# Nanobody mutations against an Xre/MbcA/ParS-like antitoxin

The target is an antitoxin Xre/MbcA/ParS-like toxin-binding domain-containing protein from Burkholderiaceae, possibly one domain of it: MAKAHDSGKTPLSAQDEVPAEVMEALVALVQRMVAESGDPIGFDARQWLNRWLRGPVPALGGRLPVEFLHTPDGVVQITRILAGMQTGAYQ

The starting binder is a 124-residue nanobody: DVQLVESGGGLVQPGGSLRLSCAYSGSISLILTMDWYRQAPGKERELVAGIAIIVIVYADSTNYADSVKGRFTISRDSAKNTVYLQMNSLKPEDTAVYYCNAEAVGFFGTDDYWGQGTQVTVSS

A model of the two together, with the target as the first chain:
């Protein structure tokens, strides 16, 4: 590159923000599933969920779960996926 | 577990109206959606209307069978833990037992819970 790259790496995209009520509901679900099926000590449900929401999911055709969390139907769909996948969520 | 109790059924003339209620209790924080189904004698149970109720920050998302669109309205009162089905312009073909259903998070995946049903009869 002839010049230093500089294209505003600090600007945030507000479209990816999940409403607090939705996020807390999903965190509680993940915490419940880990407590029922594994050892919850040292597990950070919020951190895990933030990563999972931003990774591609085959059940969504490779789309990101976070893209679905701005509608009630999308929240239902994501919750069904989380509820159904859980034998592997433990650390 | 989730428990559901339907009420409000009865006998009504064609063109009349009824309002069904479904009171839900138990592990209600796990409920994702609630639906009304109906079953006429000799027929399969069929979806009538549904509502997504998992979070209150969004406007309600509802859906309807084509045969009832414009005549039936599903709604909720979260303070009373109750879902309603307002049925207007009733026709004889609406005669059925109406069942409330809730889909809720279970131990693995989700589970469906059903009420006992309430009879609606539309007849002259």
């Amino acid at each position: 590159m002839a010049k230093a790259h500089d294209s505003g790496k600090t600007p945030l995209s507000a479209q990816d923000e999940v409403p607090a009520e939705v996020m807390e509901a999903l965190v509680a679900l993940v915490q419940r599933m880990v407590a029922e099926s594994g050892d919850p000590i040292g597990f950070d449900a919020r951190q895990w969920l933030n990563r999972w929401l931003r990774g591609p999911v085959p059940a969504l055709g490779g789309r990101l779960p976070v893209e679905f969390l701005h509608t009630p139907d999308g929240v239902v769909q994501i919750t069904r996926i989380l509820a159904g996948m859980q034998t592997g969520a433990y650390q | 577990d989730v428990q559901l109790v339907e009420s409000g059924g009865g006998l009504v003339q064609p063109g009349g109206s009824l309002r069904l209620s479904c009171a839900y209790s138990g592990s209600i924080s796990l409920i994702l959606t609630m639906d009304w189904y109906r079953q006429a004698p000799g027929k399969e149970r069929e979806l009538v209307a549904g509502i997504a109720i998992i979070v209150i920050v969004y406007a309600d998302s509802t859906n309807y069978a084509d045969s009832v669109k414009g005549r039936f309205t599903i709604s909720r009162d979260s303070a009373k833990n109750t879902v309603y089905l307002q049925m207007n312009s009733l026709k004889p073909e609406d005669t059925a037992v109406y069942y409330c259903n809730a889909e809720a998070v279970g131990f693995f995946g989700t589970d469906d819970y059903w009420g006992q049903g309430t009879q609606v009869t539309v007849s002259s």

Residues are numbered sequentially along each chain, without an antibody numbering scheme. The site spans two helical stretches of the target, Glu21 to Glu36 and Pro72 to Thr87, plus loop residues Pro19 and Leu69 to Thr71. It mixes nonpolar side chains with charged ones, and all three of the binder's CDR loops reach it. All structures and effects here come from comparing computer predictions, not from measurement.

## 1. T110Y

The starting nanobody is the first working design. Its Thr110, in CDR3, only grazes the target's Arg80 and Ala83. Tyrosine here is predicted to impair binding greatly, and the mutant cannot be placed reliably on the target. The ring may be too bulky next to Gly109, whose backbone hydrogen-bonds to that of the target's Ala83.

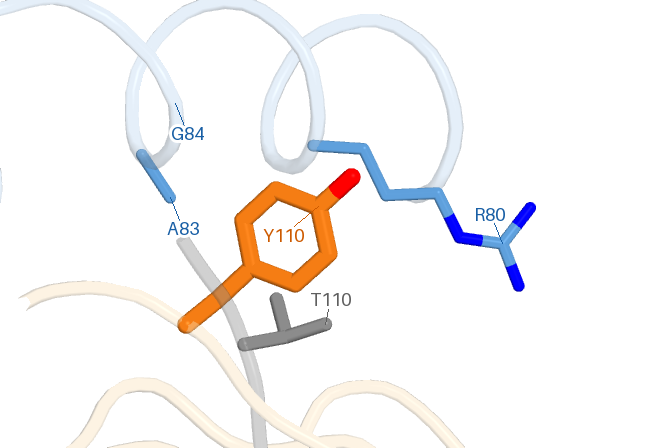
T110Y near the target's Arg80, Ala83 and Gly84, with the old side chain gray, the new one orange and target residues blue. In every panel, a dashed line is a polar contact in that particular model; some don't hold up in repeat predictions, and the text doesn't count them.

## 2. I54L and F107L

The binder's Ile54, in CDR2, rests on the target's Val75 and Thr79, while Phe107, in CDR3, lies against Glu36. The pair comes out behind in the prediction. Leu54 keeps Thr79 but trades Val75 for Ala25, the binder's Val55 picks up Val75, and Leu107 still meets Glu36. Leucine's different branching may fit less snugly at 54, though either mutation could be responsible.

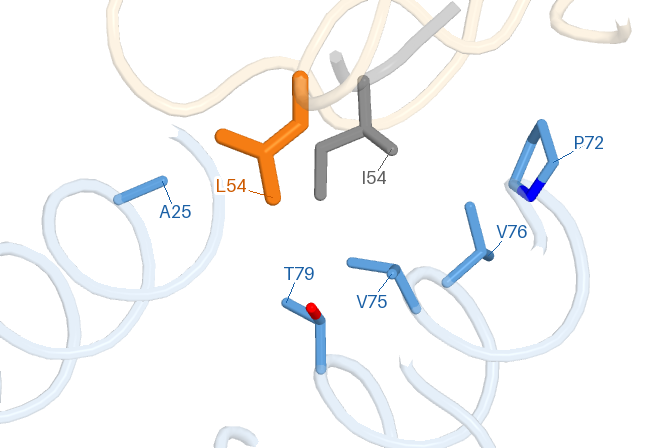
I54L among the target's Ala25, Pro72, Val75, Val76 and Thr79.

## 3. V55Y and A59V

Both mutations enlarge CDR2 residues: Val55 sits against the target's Val22, and Ala59 brushes its Pro72. The predicted effect is strongly negative. No dependable binding arrangement emerges, so the new contacts are unknown. Crowding is plausible at either position.

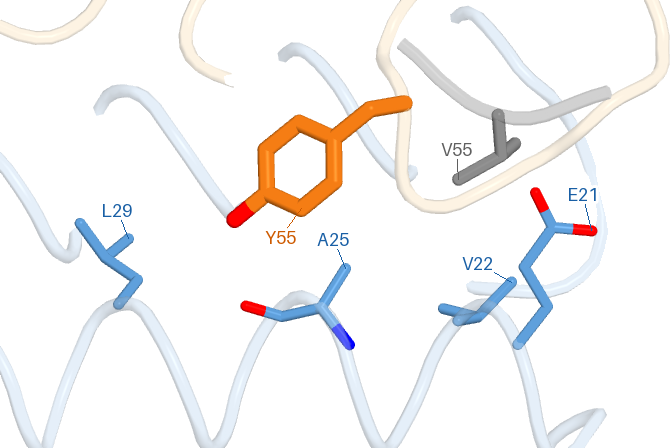
V55Y, laid onto the earlier design's pose, with the target's Glu21, Val22, Ala25 and Leu29.

## 4. E103Y

Glu103, in the binder's CDR3, forms a salt bridge with the target's Arg80. This mutant falls far behind in the prediction, with no trustworthy placement on the target. Tyrosine removes the negative charge and adds bulk, which suggests that Arg80 is better served by an acidic partner.

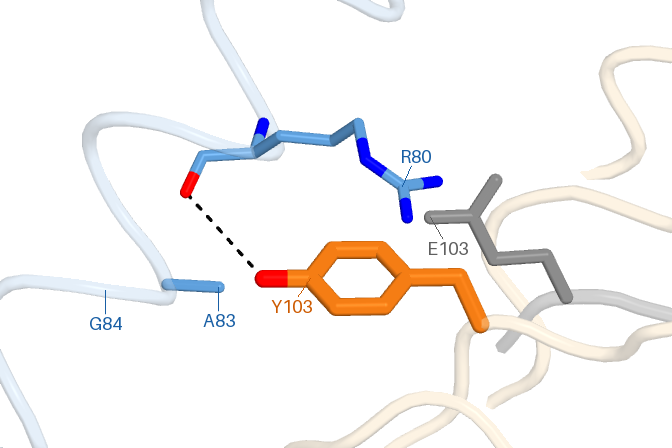
E103Y beside the target's Arg80, Ala83 and Gly84.

## 5. L30Y

The binder's Leu30, in CDR1, makes glancing contact with the target's Arg32. Predicted binding is essentially unchanged, and the mutation is not kept. Tyr30 lies against both Leu29 and Arg32 of the target. This position seems to have room for a ring, but the added contact brings no evident benefit.

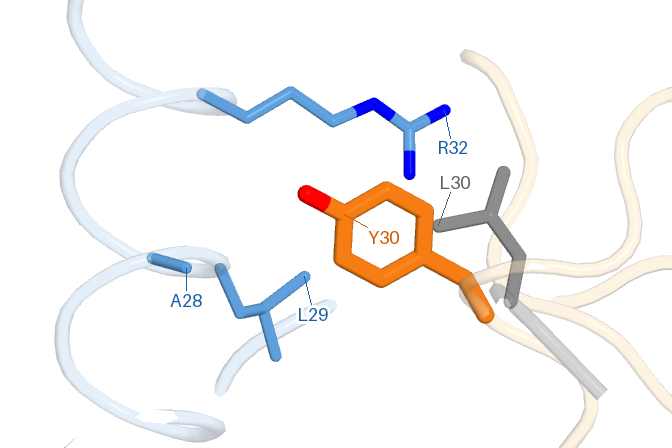
L30Y next to the target's Ala28, Leu29 and Arg32.

## 6. A52S and V57S

In CDR2, Ala52 rests on the target's Pro72, while Val57 leans on Glu21 and hydrogen-bonds to it through the backbone. The mutant comes out about level in the prediction, so the working design stays. Ser52 exchanges the Pro72 contact for a hydrogen bond to Asp73. Ser57 keeps the backbone bond and adds a side-chain bond to Glu21. The polar gains may merely offset the lost packing, or the two mutations may offset each other.

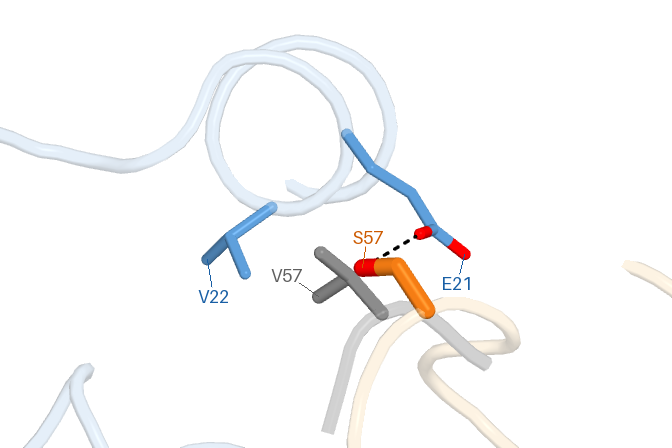
V57S with the target's Glu21 and Val22.

## 7. I56F and Y58N

The backbone of the binder's Ile56 hydrogen-bonds to the target's Glu21. Tyr58, also in CDR2, nestles among Pro19, Val22, Leu69, His70, Thr71 and Pro72, and hydrogen-bonds to the Leu69 backbone. Together, the mutations are predicted to impair binding. Asn58 holds no lasting contact, Phe56 only skims Glu21, and the binder's Val57 stops packing against it. Losing the well-enclosed ring is the likelier cause, although this pair does not isolate it.

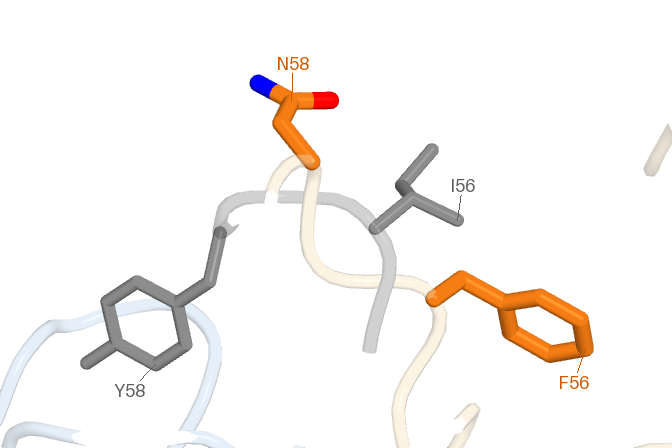
Y58N and I56F, with the old binder laid onto the new pose and no target residue close enough to draw.

## 8. L32Y

Leu32, in the binder's CDR1, sits on the target's Val76 and Thr79. With tyrosine, the predicted effect is sharply negative, and the model cannot settle on a complex. A leucine already lying against the helix probably leaves too little space for a longer, rigid ring.

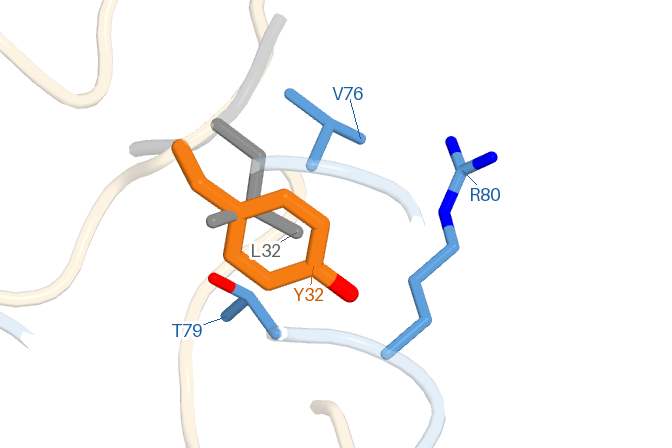
L32Y against the target's Val76, Thr79 and Arg80.

## 9. V105A

The binder's Val105, in CDR3, presses against the target's Leu29. Shortening it is predicted to improve binding, and this mutant becomes the working design. Ala105 only lightly touches Leu29, Arg32 and Ala83, so the contacts alone do not explain the gain. A smaller side chain may let the loop settle more comfortably.

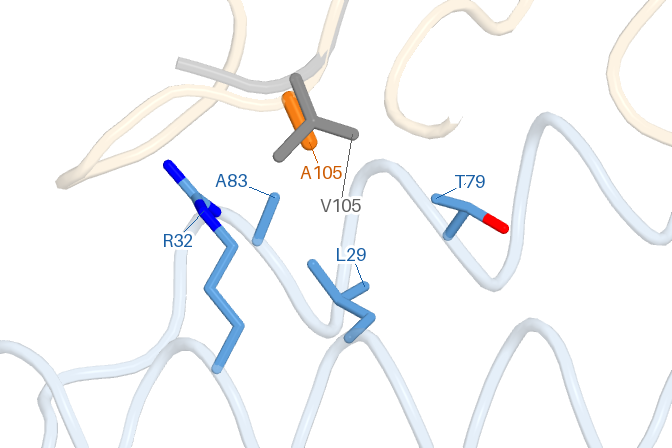
V105A among the target's Leu29, Arg32, Thr79 and Ala83.

## 10. L32Y with Ala105 in place

In the new working design, Leu32 contacts the target's Arg80 as well as Val76 and Thr79. The mutant comes out far behind in the prediction, again without a reliable arrangement. The same result in both backgrounds supports the idea that this spot is too tight for tyrosine.

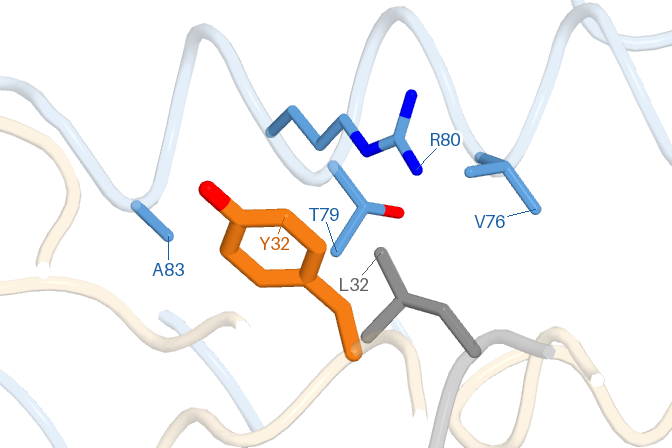
L32Y with the target's Val76, Thr79, Arg80 and Ala83.

## 11. A52S

The binder's Ala52, which rests on the target's Pro72, now changes alone. The predicted effect is negative. Ser52 keeps the Pro72 contact and hydrogen-bonds to Asp73, so the contacts offer no obvious cause. Stripping water from a hydroxyl may cost more than the bond returns. V57S could have masked such a cost in mutant 6, but that background also differed.

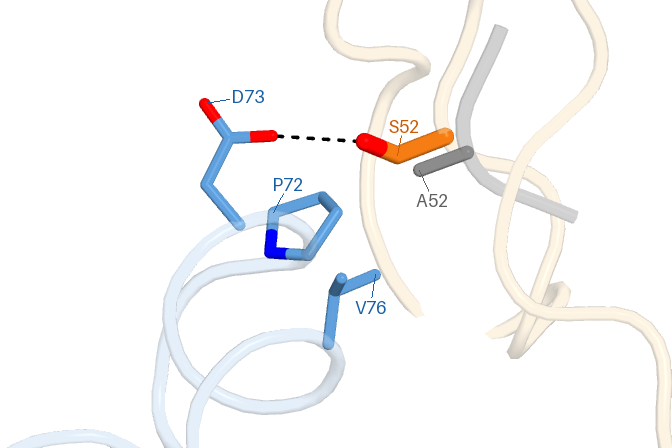
A52S near the target's Pro72, Asp73 and Val76.

## 12. V55K

The binder's Val55 now lies against both Glu21 and Val22 of the target. Lysine is predicted to impair binding severely, and no credible complex is found. Although it could in principle pair with Glu21, a long, charged side chain probably fits poorly against Val22. Together with mutant 3, this points to a compact nonpolar residue here.

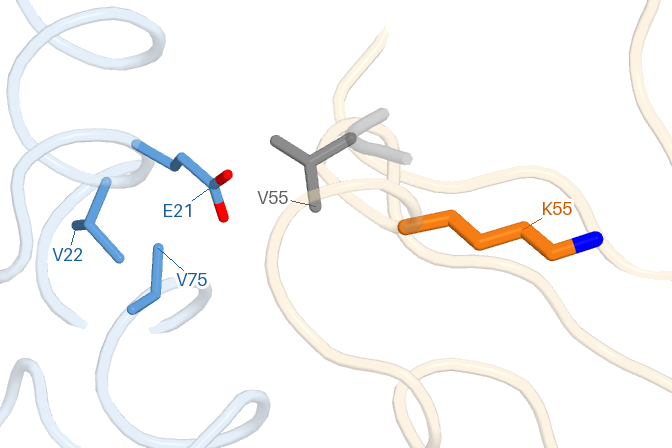
V55K beside the target's Glu21, Val22 and Val75.

## 13. Y58L

The binder's Tyr58 still fills the niche formed by the target's Pro19, Val22 and Leu69 to Pro72. Leucine puts the mutant far behind in the prediction and leaves its placement uncertain. Nonpolar character alone is apparently not enough: leucine lacks both the flat ring and the hydroxyl that can reach the Leu69 backbone.

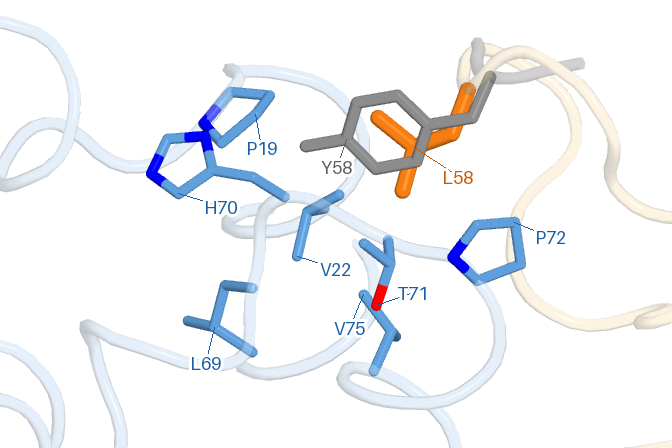
Y58L with the target's Pro19, Val22, Leu69, His70, Thr71, Pro72 and Val75.

## 14. I56R and F107R

The binder's Ile56 bonds to the target's Glu21 through its backbone, while Phe107 now only brushes Glu36 and Ser37. The double mutant comes out ahead in the prediction and becomes the working design. Arg56 keeps the backbone bond, Arg107 just grazes Glu36, and the binder's Leu30 loses its packing against Arg32. No new salt bridge appears. Positive charge near the two glutamates may help, as may replacing exposed nonpolar side chains, but neither mutation can be credited alone.

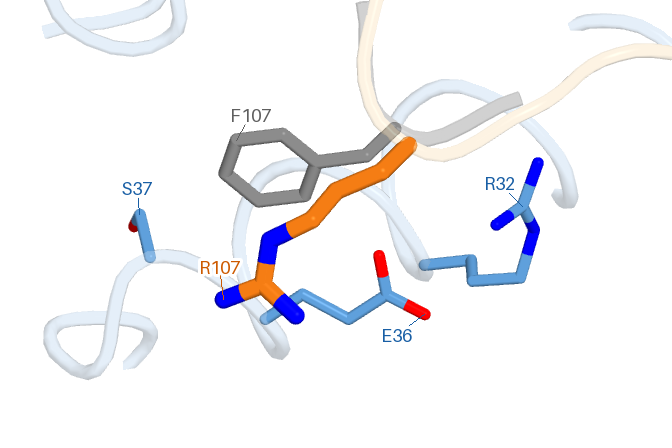
F107R near the target's Arg32, Glu36 and Ser37.

## 15. R56P

The binder's Arg56 hydrogen-bonds to the target's Glu21 through its backbone. Proline has a large negative predicted effect. Pro56 lies against Glu21, but the backbone bonds from both 56 and 57 disappear. The binder's Val55 shifts from Glu21 to Val75, and Leu30 regains Arg32. Proline has no amide hydrogen to donate and restricts the loop's shape, which likely undoes the hold on Glu21.

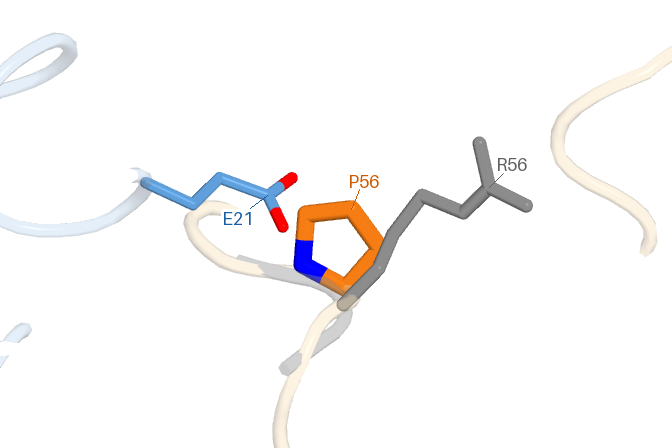
R56P next to the target's Glu21.

## 16. Y58R

The binder's Tyr58 retains its contacts with the target's Pro19, Val22 and Leu69 to Pro72, including the bond to the Leu69 backbone. Arginine is predicted to impair binding greatly. The nanobody shifts, leaving Arg58 in faint contact with the target's Ala59. The binder's Leu32, Ala52 and Ile54 lose Val76, Pro72 and Val75, respectively. As with asparagine and leucine, the result suggests that tyrosine anchors the whole arrangement.

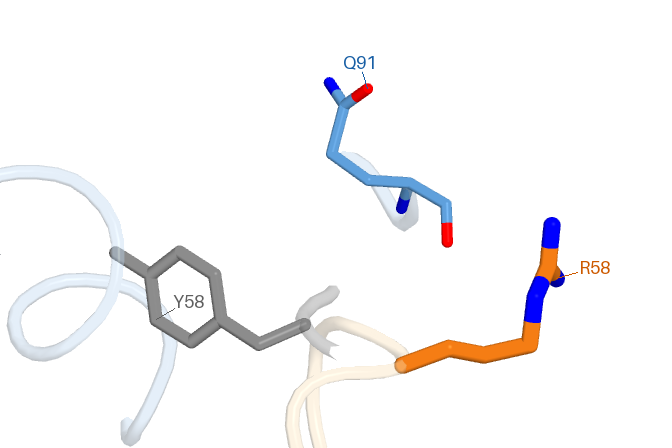
Y58R, with the old binder laid onto the new pose and the target's Gln91 drawn.

## The resulting design

The best design is mutant 14, carrying I56R, V105A and F107R: DVQLVESGGGLVQPGGSLRLSCAYSGSISLILTMDWYRQAPGKERELVAGIAIIVRVYADSTNYADSVKGRFTISRDSAKNTVYLQMNSLKPEDTAVYYCNAEAAGRFGTDDYWGQGTQVTVSS

It comes out far ahead of the start in the prediction, and its modelled interface is moderately confident.

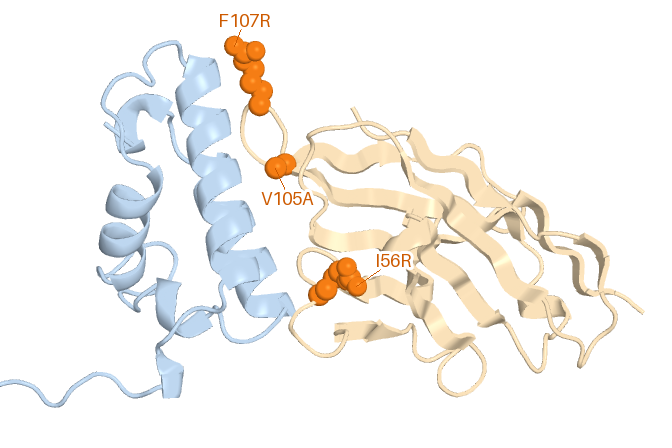
The final complex, with the target pale blue, the binder pale orange and side chains that differ from the start as orange spheres.

## What this target wants from a binder

The predictions favor tyrosine at binder position 58, filling the niche by the target's Pro19, Val22 and Leu69 to Pro72. They also favor modestly sized nonpolar residues nearby: Leu32 on Val76 and Thr79, Ala52 on Pro72, Val55 on Val22 and, less certainly, Ile54 on Val75.

The modelled polar links to preserve are Glu103 with the target's Arg80, the backbones of 56 and 57 with Glu21, and two untested ones, Ser61 with Asp73 and Gly109 with Ala83. At the edges, the predictions favor alanine at 105 and arginines at 56 and 107, taken as a pair.

They argue against tyrosine at 32, 103 or 110, long or bulky residues at 55, serine alone at 52, proline at 56, and every replacement tried for Tyr58. Extra contacts or hydrogen bonds do not by themselves improve predicted binding.